Engineer: The site on this ArsR family transcriptional regulator, from unclassified Candidatus Altiarchaeales, mixes nonpolar helical surface with charged side chains and polar loops. How does a nanobody cover the greasy parts while giving the polar groups partners?

The target is: MKMTHEKSLLLKFLGDTPQLRIVDFLLAHYRYDYSKKEIAEGAGIAVSTLYKVWGELEDLGIVTPTRAYGNTQLFRINTENPLVKELAKMDIALIEMTAPKEIPAINQE

The starting nanobody is: QVQLQESGGGLVQAGGSLRLSCAASGTIFSIHIMGWYRQAPGKQREWVAGIIFPDVARYADFVKGRFTISRDNAKNTVFLQMNSLKPEDTAVYYCNREGSSGNSDGTPWGKGTQVTVSS

This is the structural model for those sequences.
Amino acid sequence: MKMTHEKSLLLKFLGDTPQLRIVDFLLAHYRYDYSKKEIAEGAGIAVSTLYKVWGELEDLGIVTPTRAYGNTQLFRINTENPLVKELAKMDIALIEMTAPKEIPAINQE
Amino acid sequence: QVQLQESGGGLVQAGGSLRLSCAASGTIFSIHIMGWYRQAPGKQREWVAGIIFPDVARYADFVKGRFTISRDNAKNTVFLQMNSLKPEDTAVYYCNREGSSGNSDGTPWGKGTQVTVSS
């Protein structure tokens, strides 16, 4: 998983917090489940930081447990959660509202 | 890396319909927001519609209920159903994904699919 300083539009406009880094990563990968360690790596935060904020995400129903292997529990973002849906709508709106992309050359084919 | 291939374009008379398809391949992660864009010769590329979950979509104002974006996650495919087509809808249509790094030069574009609406 790539760990960069490039921030999503969501983080840029709402704030760069551990909670939003986790949500941003899970929204981007909503089809898949991950261990907490994998989520911390994908979100670009320390595992200890993830543990400090994880209870908040569970209490709001933003993350949902899926599969388990021995002592490892996997999680996915809860796409049926109303807050998750509103954050997803905001992601689309931010993409729509940001600066125009470069125009590629167009050749008639 | 995600690879995108647009299809389903063609020549259609005004008032007609087309269904565009966008197949994603090459990776199974990083496909969360998909969008349709269009570009006519000499014009800037413009956003048409976006979708993140099967039930969360937004549309540009010019669509006015004529187009519907949908996705089939099992097939890694996004669709654009275009109804009541007008000559001004003539353009090359592209799909694309939006990553966490924004929407600049880091986003690969496909070849697109030509939609031509005759009057």

Analyst: Every structure and binding outcome here is computed, with nothing measured. Numbering runs sequentially along each chain, not by an antibody scheme. Initially, the binder's CDR2 lies against target Ala88 and Ile92, CDR1 reaches the loop around target Tyr30, and the framework meets target Glu96 and Ile103.

Engineer: The first mutant combines Ile31Asn in CDR1 with Ser101Asn in CDR3. Ile31 grazes target Ala28 and Tyr30, while Ser101 has no stable partner. Which way would binding move?

Analyst: Upward, most likely, so this becomes the parent sequence. Asn101 hydrogen-bonds to target Glu6, and binder Ser100 pairs backbones with target Leu9, although binder Asn76 loses its bond to target Arg31. Asn31 makes only glancing contact. The new bonds may explain the gain, but neither mutation is tested alone.

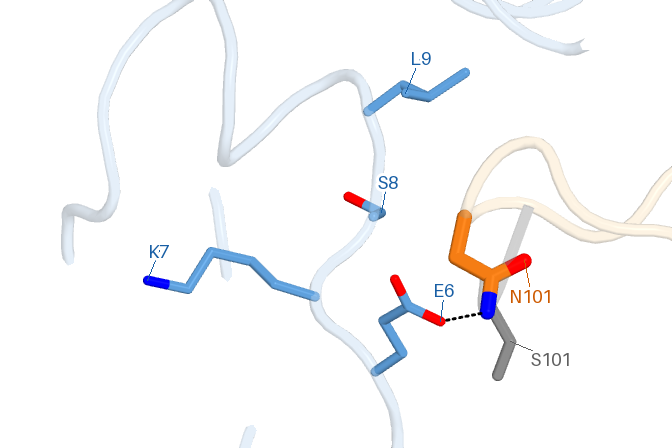
Ser101Asn near target Glu6 and Leu9, with the old side chain gray, the new one orange and target residues blue. Throughout, dashed lines are the polar contacts of just the one model drawn; only those that persist from model to model count as bonds in the text.

Engineer: Val56 in CDR2 rests against target Lys85, Ala88 and Lys89, while Ser104 in CDR3 makes no lasting contact. Do Val56Lys and Ser104Arg improve complementarity?

Analyst: No, predicted binding worsens greatly, and no reliable complex emerges. A long lysine may fit poorly where compact valine sits, though the arginine could also contribute.

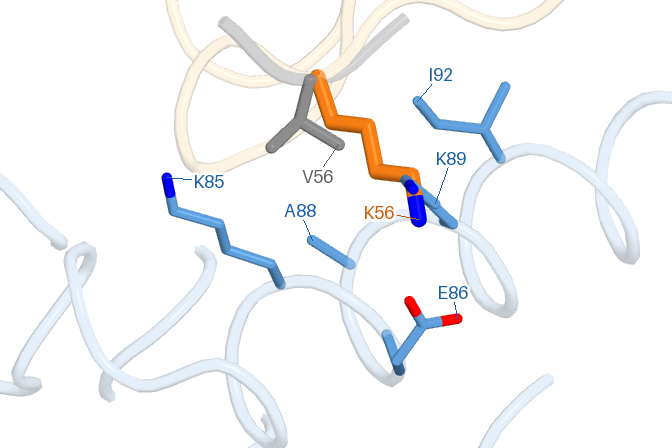
Val56Lys overlaid on the parent pose, near target Lys85, Ala88 and Lys89.

Engineer: Evaluate Phe53His with Arg58Trp, both in CDR2. Phe53 nestles among target Leu27, Tyr30, Thr79, Val84 and Ala88. Arg58 lies along target Lys89, Ile92 and Ala93 and forms a salt bridge with Glu96.

Analyst: Predicted affinity decreases sharply, and the binder cannot be placed with confidence. Histidine brings polarity to a largely nonpolar pocket, and tryptophan cannot keep the salt bridge. Either could be responsible.

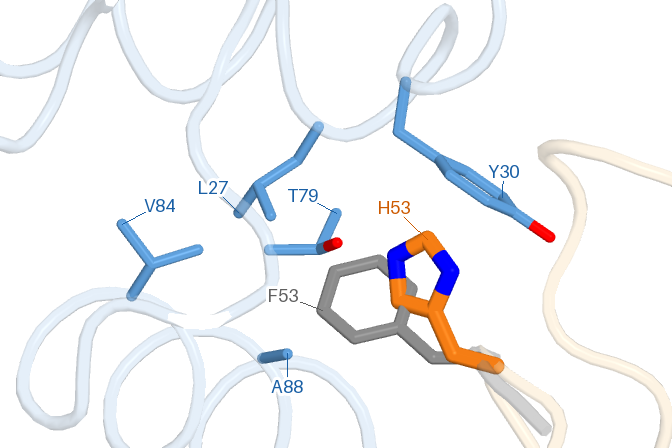
Phe53His overlaid on the parent pose, near target Leu27, Tyr30 and Val84.

Engineer: Explain briefly how Val56Asp with Ser100Val changes binding. Val56 touches target Lys85, Ala88 and Lys89, and Ser100 in CDR3 has that backbone bond to target Leu9.

Analyst: The pair severely erodes modelled binding, leaving no dependable pose. Aspartate might seem suited to neighboring lysines, but valine's nonpolar packing may matter more than charge. Its effect cannot be separated from that of Ser100Val.

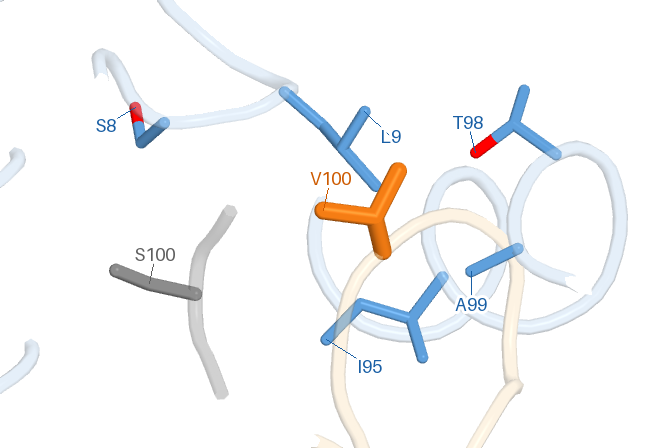
Ser100Val overlaid on the parent pose, near target Ser8, Leu9 and Ile95.

Engineer: Ser30 in CDR1 touches and hydrogen-bonds to target Arg31. What is the expected outcome of Ser30Lys?

Analyst: Probably unchanged binding, so the parent sequence stays. Lys30 finds no steady partner, and the bond from binder Ser100 to target Leu9 also disappears. Those contacts may contribute little overall.

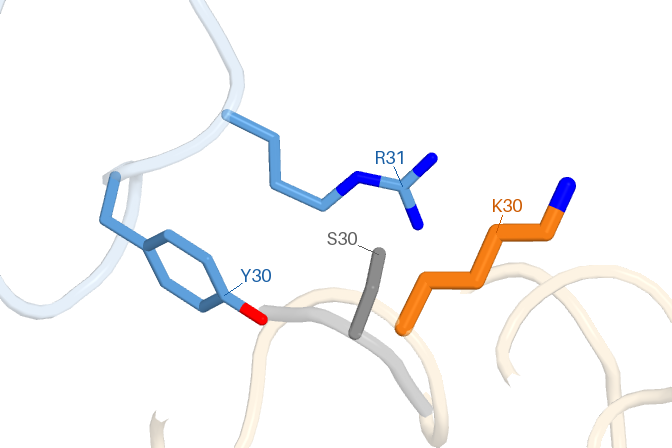
Ser30Lys beside target Tyr30 and Arg31.

Engineer: Does Ser30Gln, replacing the same serine bonded to target Arg31, improve binding?

Analyst: No, it is predicted to be roughly neutral and is not kept. Gln30 only brushes target Ala28, again suggesting that the serine's hydrogen bond is dispensable.

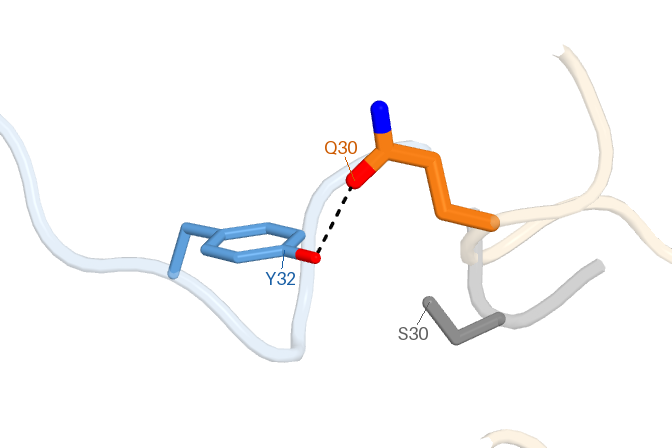
Ser30Gln near target Tyr32, with the parent binder overlaid on the new pose.

Engineer: In the parent sequence, neither Ile28 in CDR1 nor Pro108 in CDR3 holds a steady contact. If it acquires Ile28Asp and Pro108Ile, where would binding go?

Analyst: Most likely upward, and both mutations carry forward. Asp28 hydrogen-bonds to target Tyr32, while Ile108 remains without a partner. The pose shifts, with binder Asn31 now touching target His29 and bonding to the backbone of Tyr30 and Arg31. CDR3 gives up its bond to target Leu9 and its packing against Glu6. A better polar fit along CDR1 is plausible, but the credit belongs to the pair.

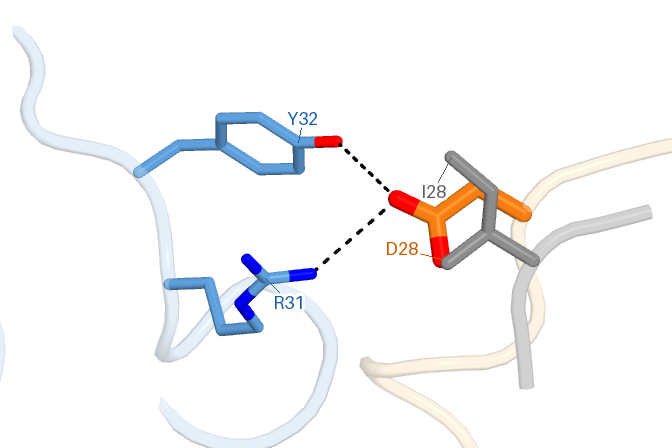
Ile28Asp beside target Arg31 and Tyr32.

Engineer: Ile33 in CDR1 contacts target Asp91, Ile92 and Ile95, and Gly50 in CDR2 just reaches Ile92. Do Ile33Leu and Gly50Tyr make the surfaces fit better?

Analyst: No, computed binding is far worse, with no trustworthy pose. Tyrosine may need room that is unavailable beside the helix, and leucine's different branching could also disturb packing.

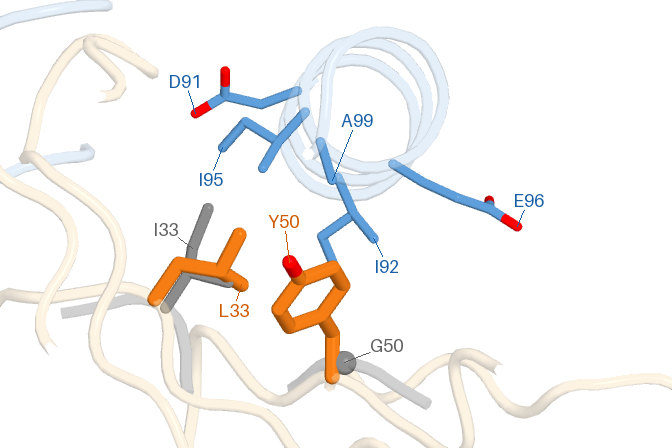
Ile33Leu and Gly50Tyr near target Asp91, Ile92 and Ile95.

Engineer: Assess the effect on affinity of Val56Tyr alone, at the contact with target Lys85, Ala88 and Lys89.

Analyst: Predicted affinity falls steeply, and no convincing complex forms. This time position 56 is isolated. The likely reason is that a compact side chain fits against this helix and a bulky ring does not.

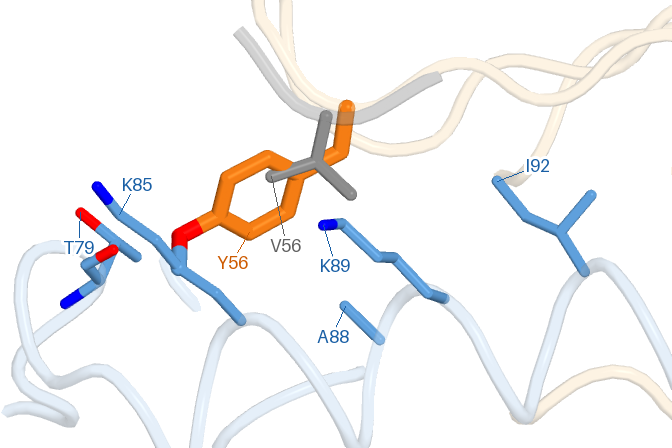
Val56Tyr beside target Lys85, Ala88 and Lys89.

Engineer: How does Phe53Gln with Gly102Val change binding? Phe53 occupies its pocket between target Leu27, Tyr30, Thr79, Val84 and Ala88, while Gly102 in CDR3 has no regular partner.

Analyst: It erodes predicted binding badly. Gln53 retains only target Tyr30 and Thr79, and binder Asn31 and Ile52 lose their hydrogen bonds to the Tyr30 loop. Val102 gains contact with target Phe25, Ala28 and His29, and more packing appears elsewhere, apparently too little to compensate.

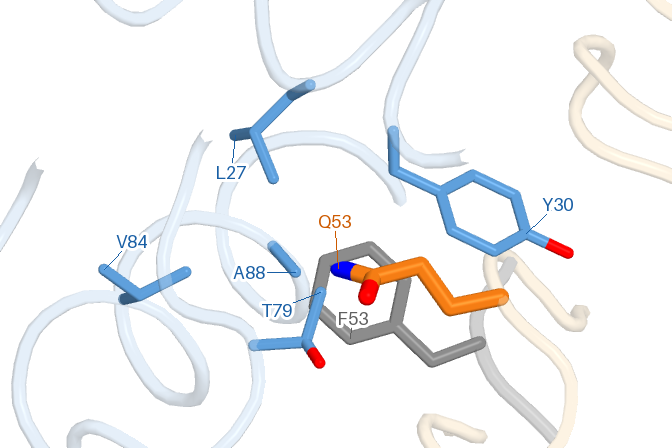
Phe53Gln among target Leu27, Tyr30, Thr79, Val84 and Ala88.

Engineer: What should we expect from Gly50Trp with Asn101Lys? Gly50 skims target Ile92, and Asn101 now touches target Ser8 and hydrogen-bonds to Asp24.

Analyst: Probably much diminished binding, with the pose left uncertain. Lysine could in principle pair with target Asp24, but it may be too long, or tryptophan may crowd the helix.

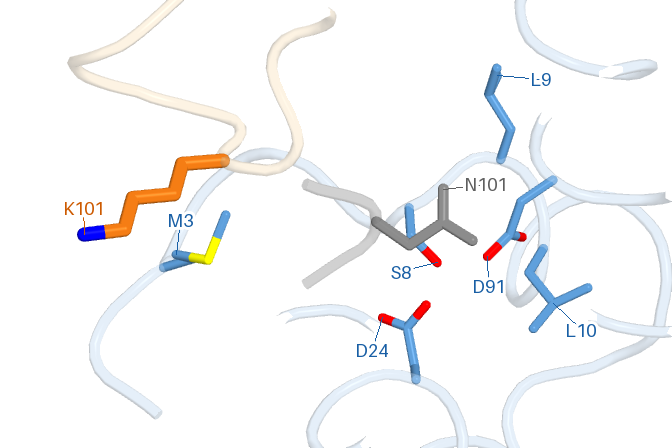
Asn101Lys overlaid on the parent pose, near target Ser8 and Asp24.

Engineer: Does Gly50Met with Phe53Tyr improve binding? These replace the glycine near target Ile92 and the ring against target Leu27 and Val84.

Analyst: No, predicted binding becomes far worse, and no reliable placement is found. Methionine adds bulk, and tyrosine adds a hydroxyl that the pocket may not accommodate. Either or both could be at fault.

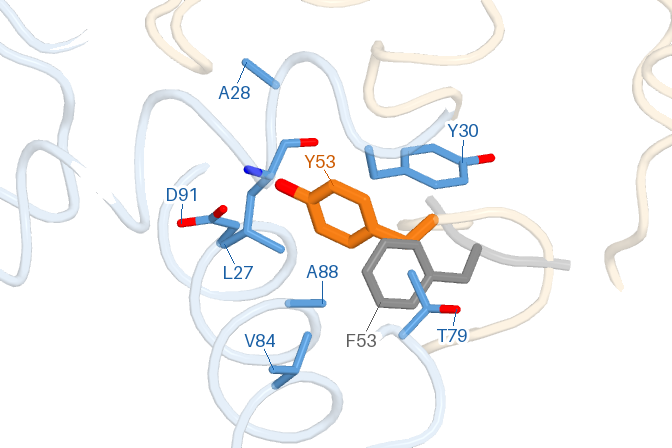
Phe53Tyr overlaid on the parent pose, near target Leu27, Thr79 and Val84.

Engineer: Ile52 in CDR2 touches target Tyr30 and Ile92, with a backbone hydrogen bond to Tyr30. Which direction would binding take with Ile52Phe?

Analyst: Upward, most likely, and this mutant becomes the parent sequence. The hydrogen bond is no longer seen, but Phe52 spans target Leu27, Tyr30, Ala88, Asp91 and Ile92. The larger ring probably fills nonpolar space between two helices more completely.

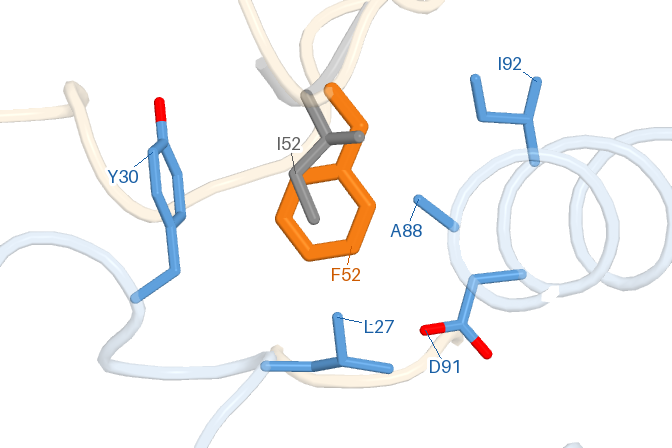
Ile52Phe among target Leu27, Tyr30, Ala88, Asp91 and Ile92.

Engineer: Binder Asn31 contacts target His29, Arg31 and Tyr32 and bonds to the backbone of Tyr30 and Arg31. Ile51 in CDR2 grazes target Ile92. Do Asn31Ile and Ile51Met improve complementarity?

Analyst: No, modelled binding worsens drastically, without a credible pose. Isoleucine's side chain cannot make those hydrogen bonds, a likely cost, although Met51 might also unsettle CDR2.

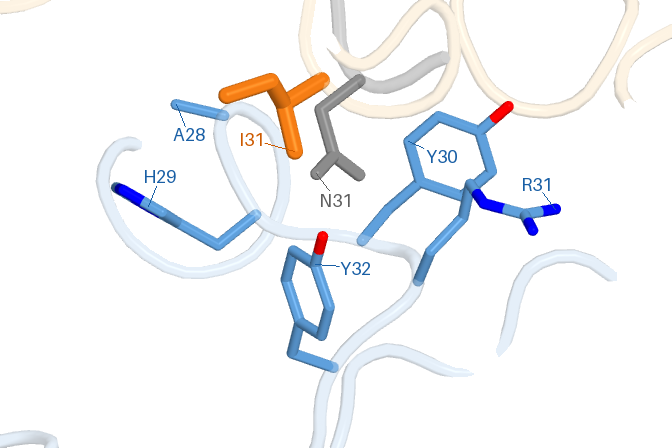
Asn31Ile overlaid on the parent pose, near target His29, Tyr30, Arg31 and Tyr32.

Engineer: Evaluate Phe52Gln, which replaces the ring bridging target Leu27, Tyr30, Ala88, Asp91 and Ile92.

Analyst: Predicted affinity decreases. Gln52 touches the same residues only lightly, and binder Arg45 in the framework loses its hold on target Pro100 and Lys101. A slimmer, polar side chain seems to fill this space less well.

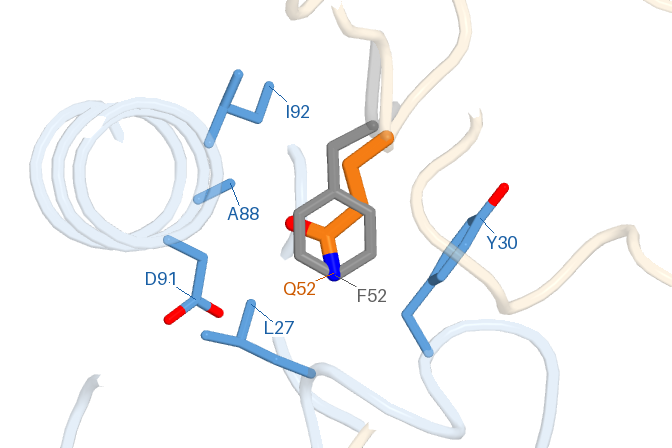
Phe52Gln near target Leu27, Tyr30 and Ile92.

Engineer: What does Phe53Asn alone do to binding? It removes the ring from target Leu27, Tyr30, Thr79, Val84 and Ala88.

Analyst: It erodes computed binding heavily, and the complex has no dependable arrangement. With no second mutation involved, this is the clearest sign that the pocket prefers a large nonpolar side chain.

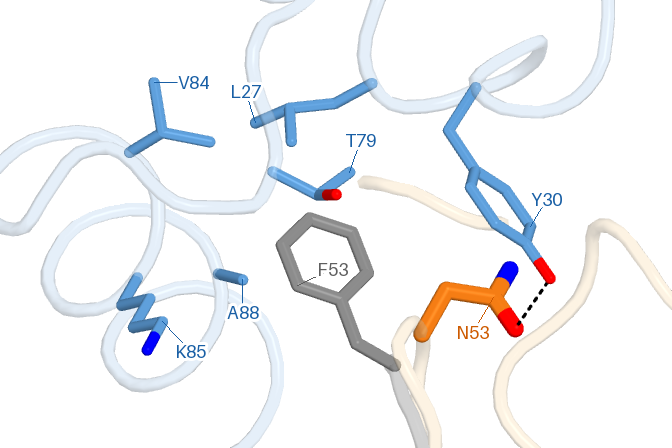
Phe53Asn near target Leu27, Tyr30, Val84 and Ala88.

Engineer: What outcome is expected for Gly50Pro, where glycine makes only faint contact with target Ile92?

Analyst: Probably greatly diminished binding. Pro50 lies against target Ile92 and Glu96, and binder Asp28 regains a bond to target Tyr32 that the parent sequence now lacks. Binder Tyr37 and Arg58 lose contact with target Ala99 and Lys89, respectively. These exchanges hardly explain so large a drop; proline may distort the backbone or take up needed room.

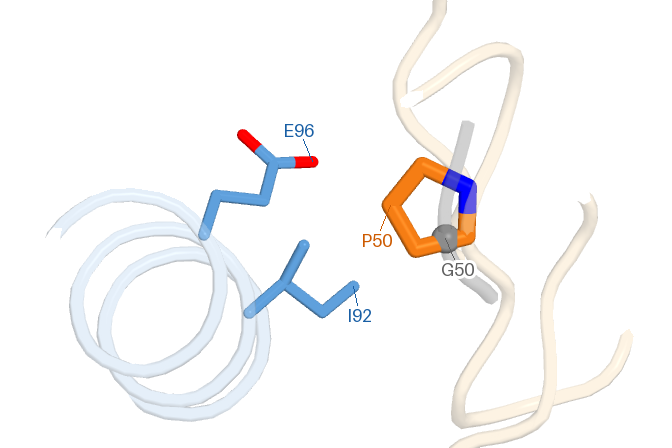
Gly50Pro beside target Ile92 and Glu96.

Engineer: Which design comes out best overall?

Analyst: The one carrying Ile28Asp, Ile31Asn, Ile52Phe, Ser101Asn and Pro108Ile. It is predicted to bind far better than the starting nanobody, with moderate confidence in the interface.

Its sequence is: QVQLQESGGGLVQAGGSLRLSCAASGTDFSNHIMGWYRQAPGKQREWVAGIFFPDVARYADFVKGRFTISRDNAKNTVFLQMNSLKPEDTAVYYCNREGSNGNSDGTIWGKGTQVTVSS

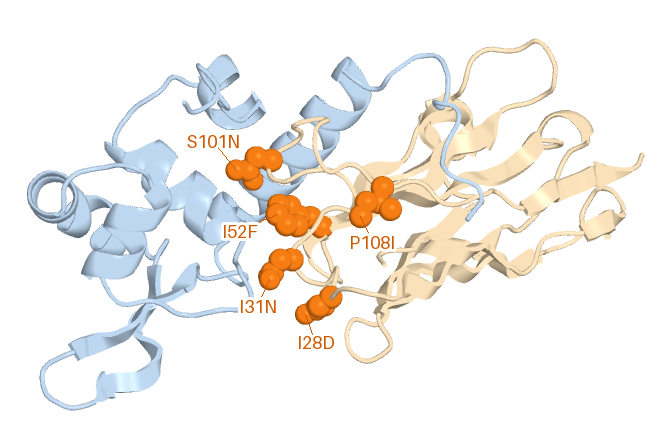
The final complex, with the target pale blue, the binder pale orange and side chains that differ from the start as orange spheres.

Engineer: So what does this target want from a binder?

Analyst: The predictions favor a nonpolar center in CDR2, with phenylalanines at 52 and 53 covering target Leu27, Tyr30, Val84, Ala88 and Ile92. Beside them, they favor compact valine at 56 and glycine at 50.

Around that center, they favor polar partners: binder Asn31 for the backbone of target Tyr30 and Arg31, and Asn101 for target Asp24, though these asparagines, like Asp28 and Ile108, are judged only in paired mutations. Binder Asp55 and Arg58 form modelled salt bridges with target Lys85 and Glu96, respectively. Binder Ile33 covers target Ile95, while framework Arg45 and Trp109 meet the tail around target Ile103. Binder position 30 tolerates lysine or glutamine without benefit.

The predictions argue against polar replacements for either phenylalanine, and against tyrosine at 56 or proline at 50. Less directly, the paired mutants also warn against charge at 56, bulk at 50 and even an added hydroxyl at 53.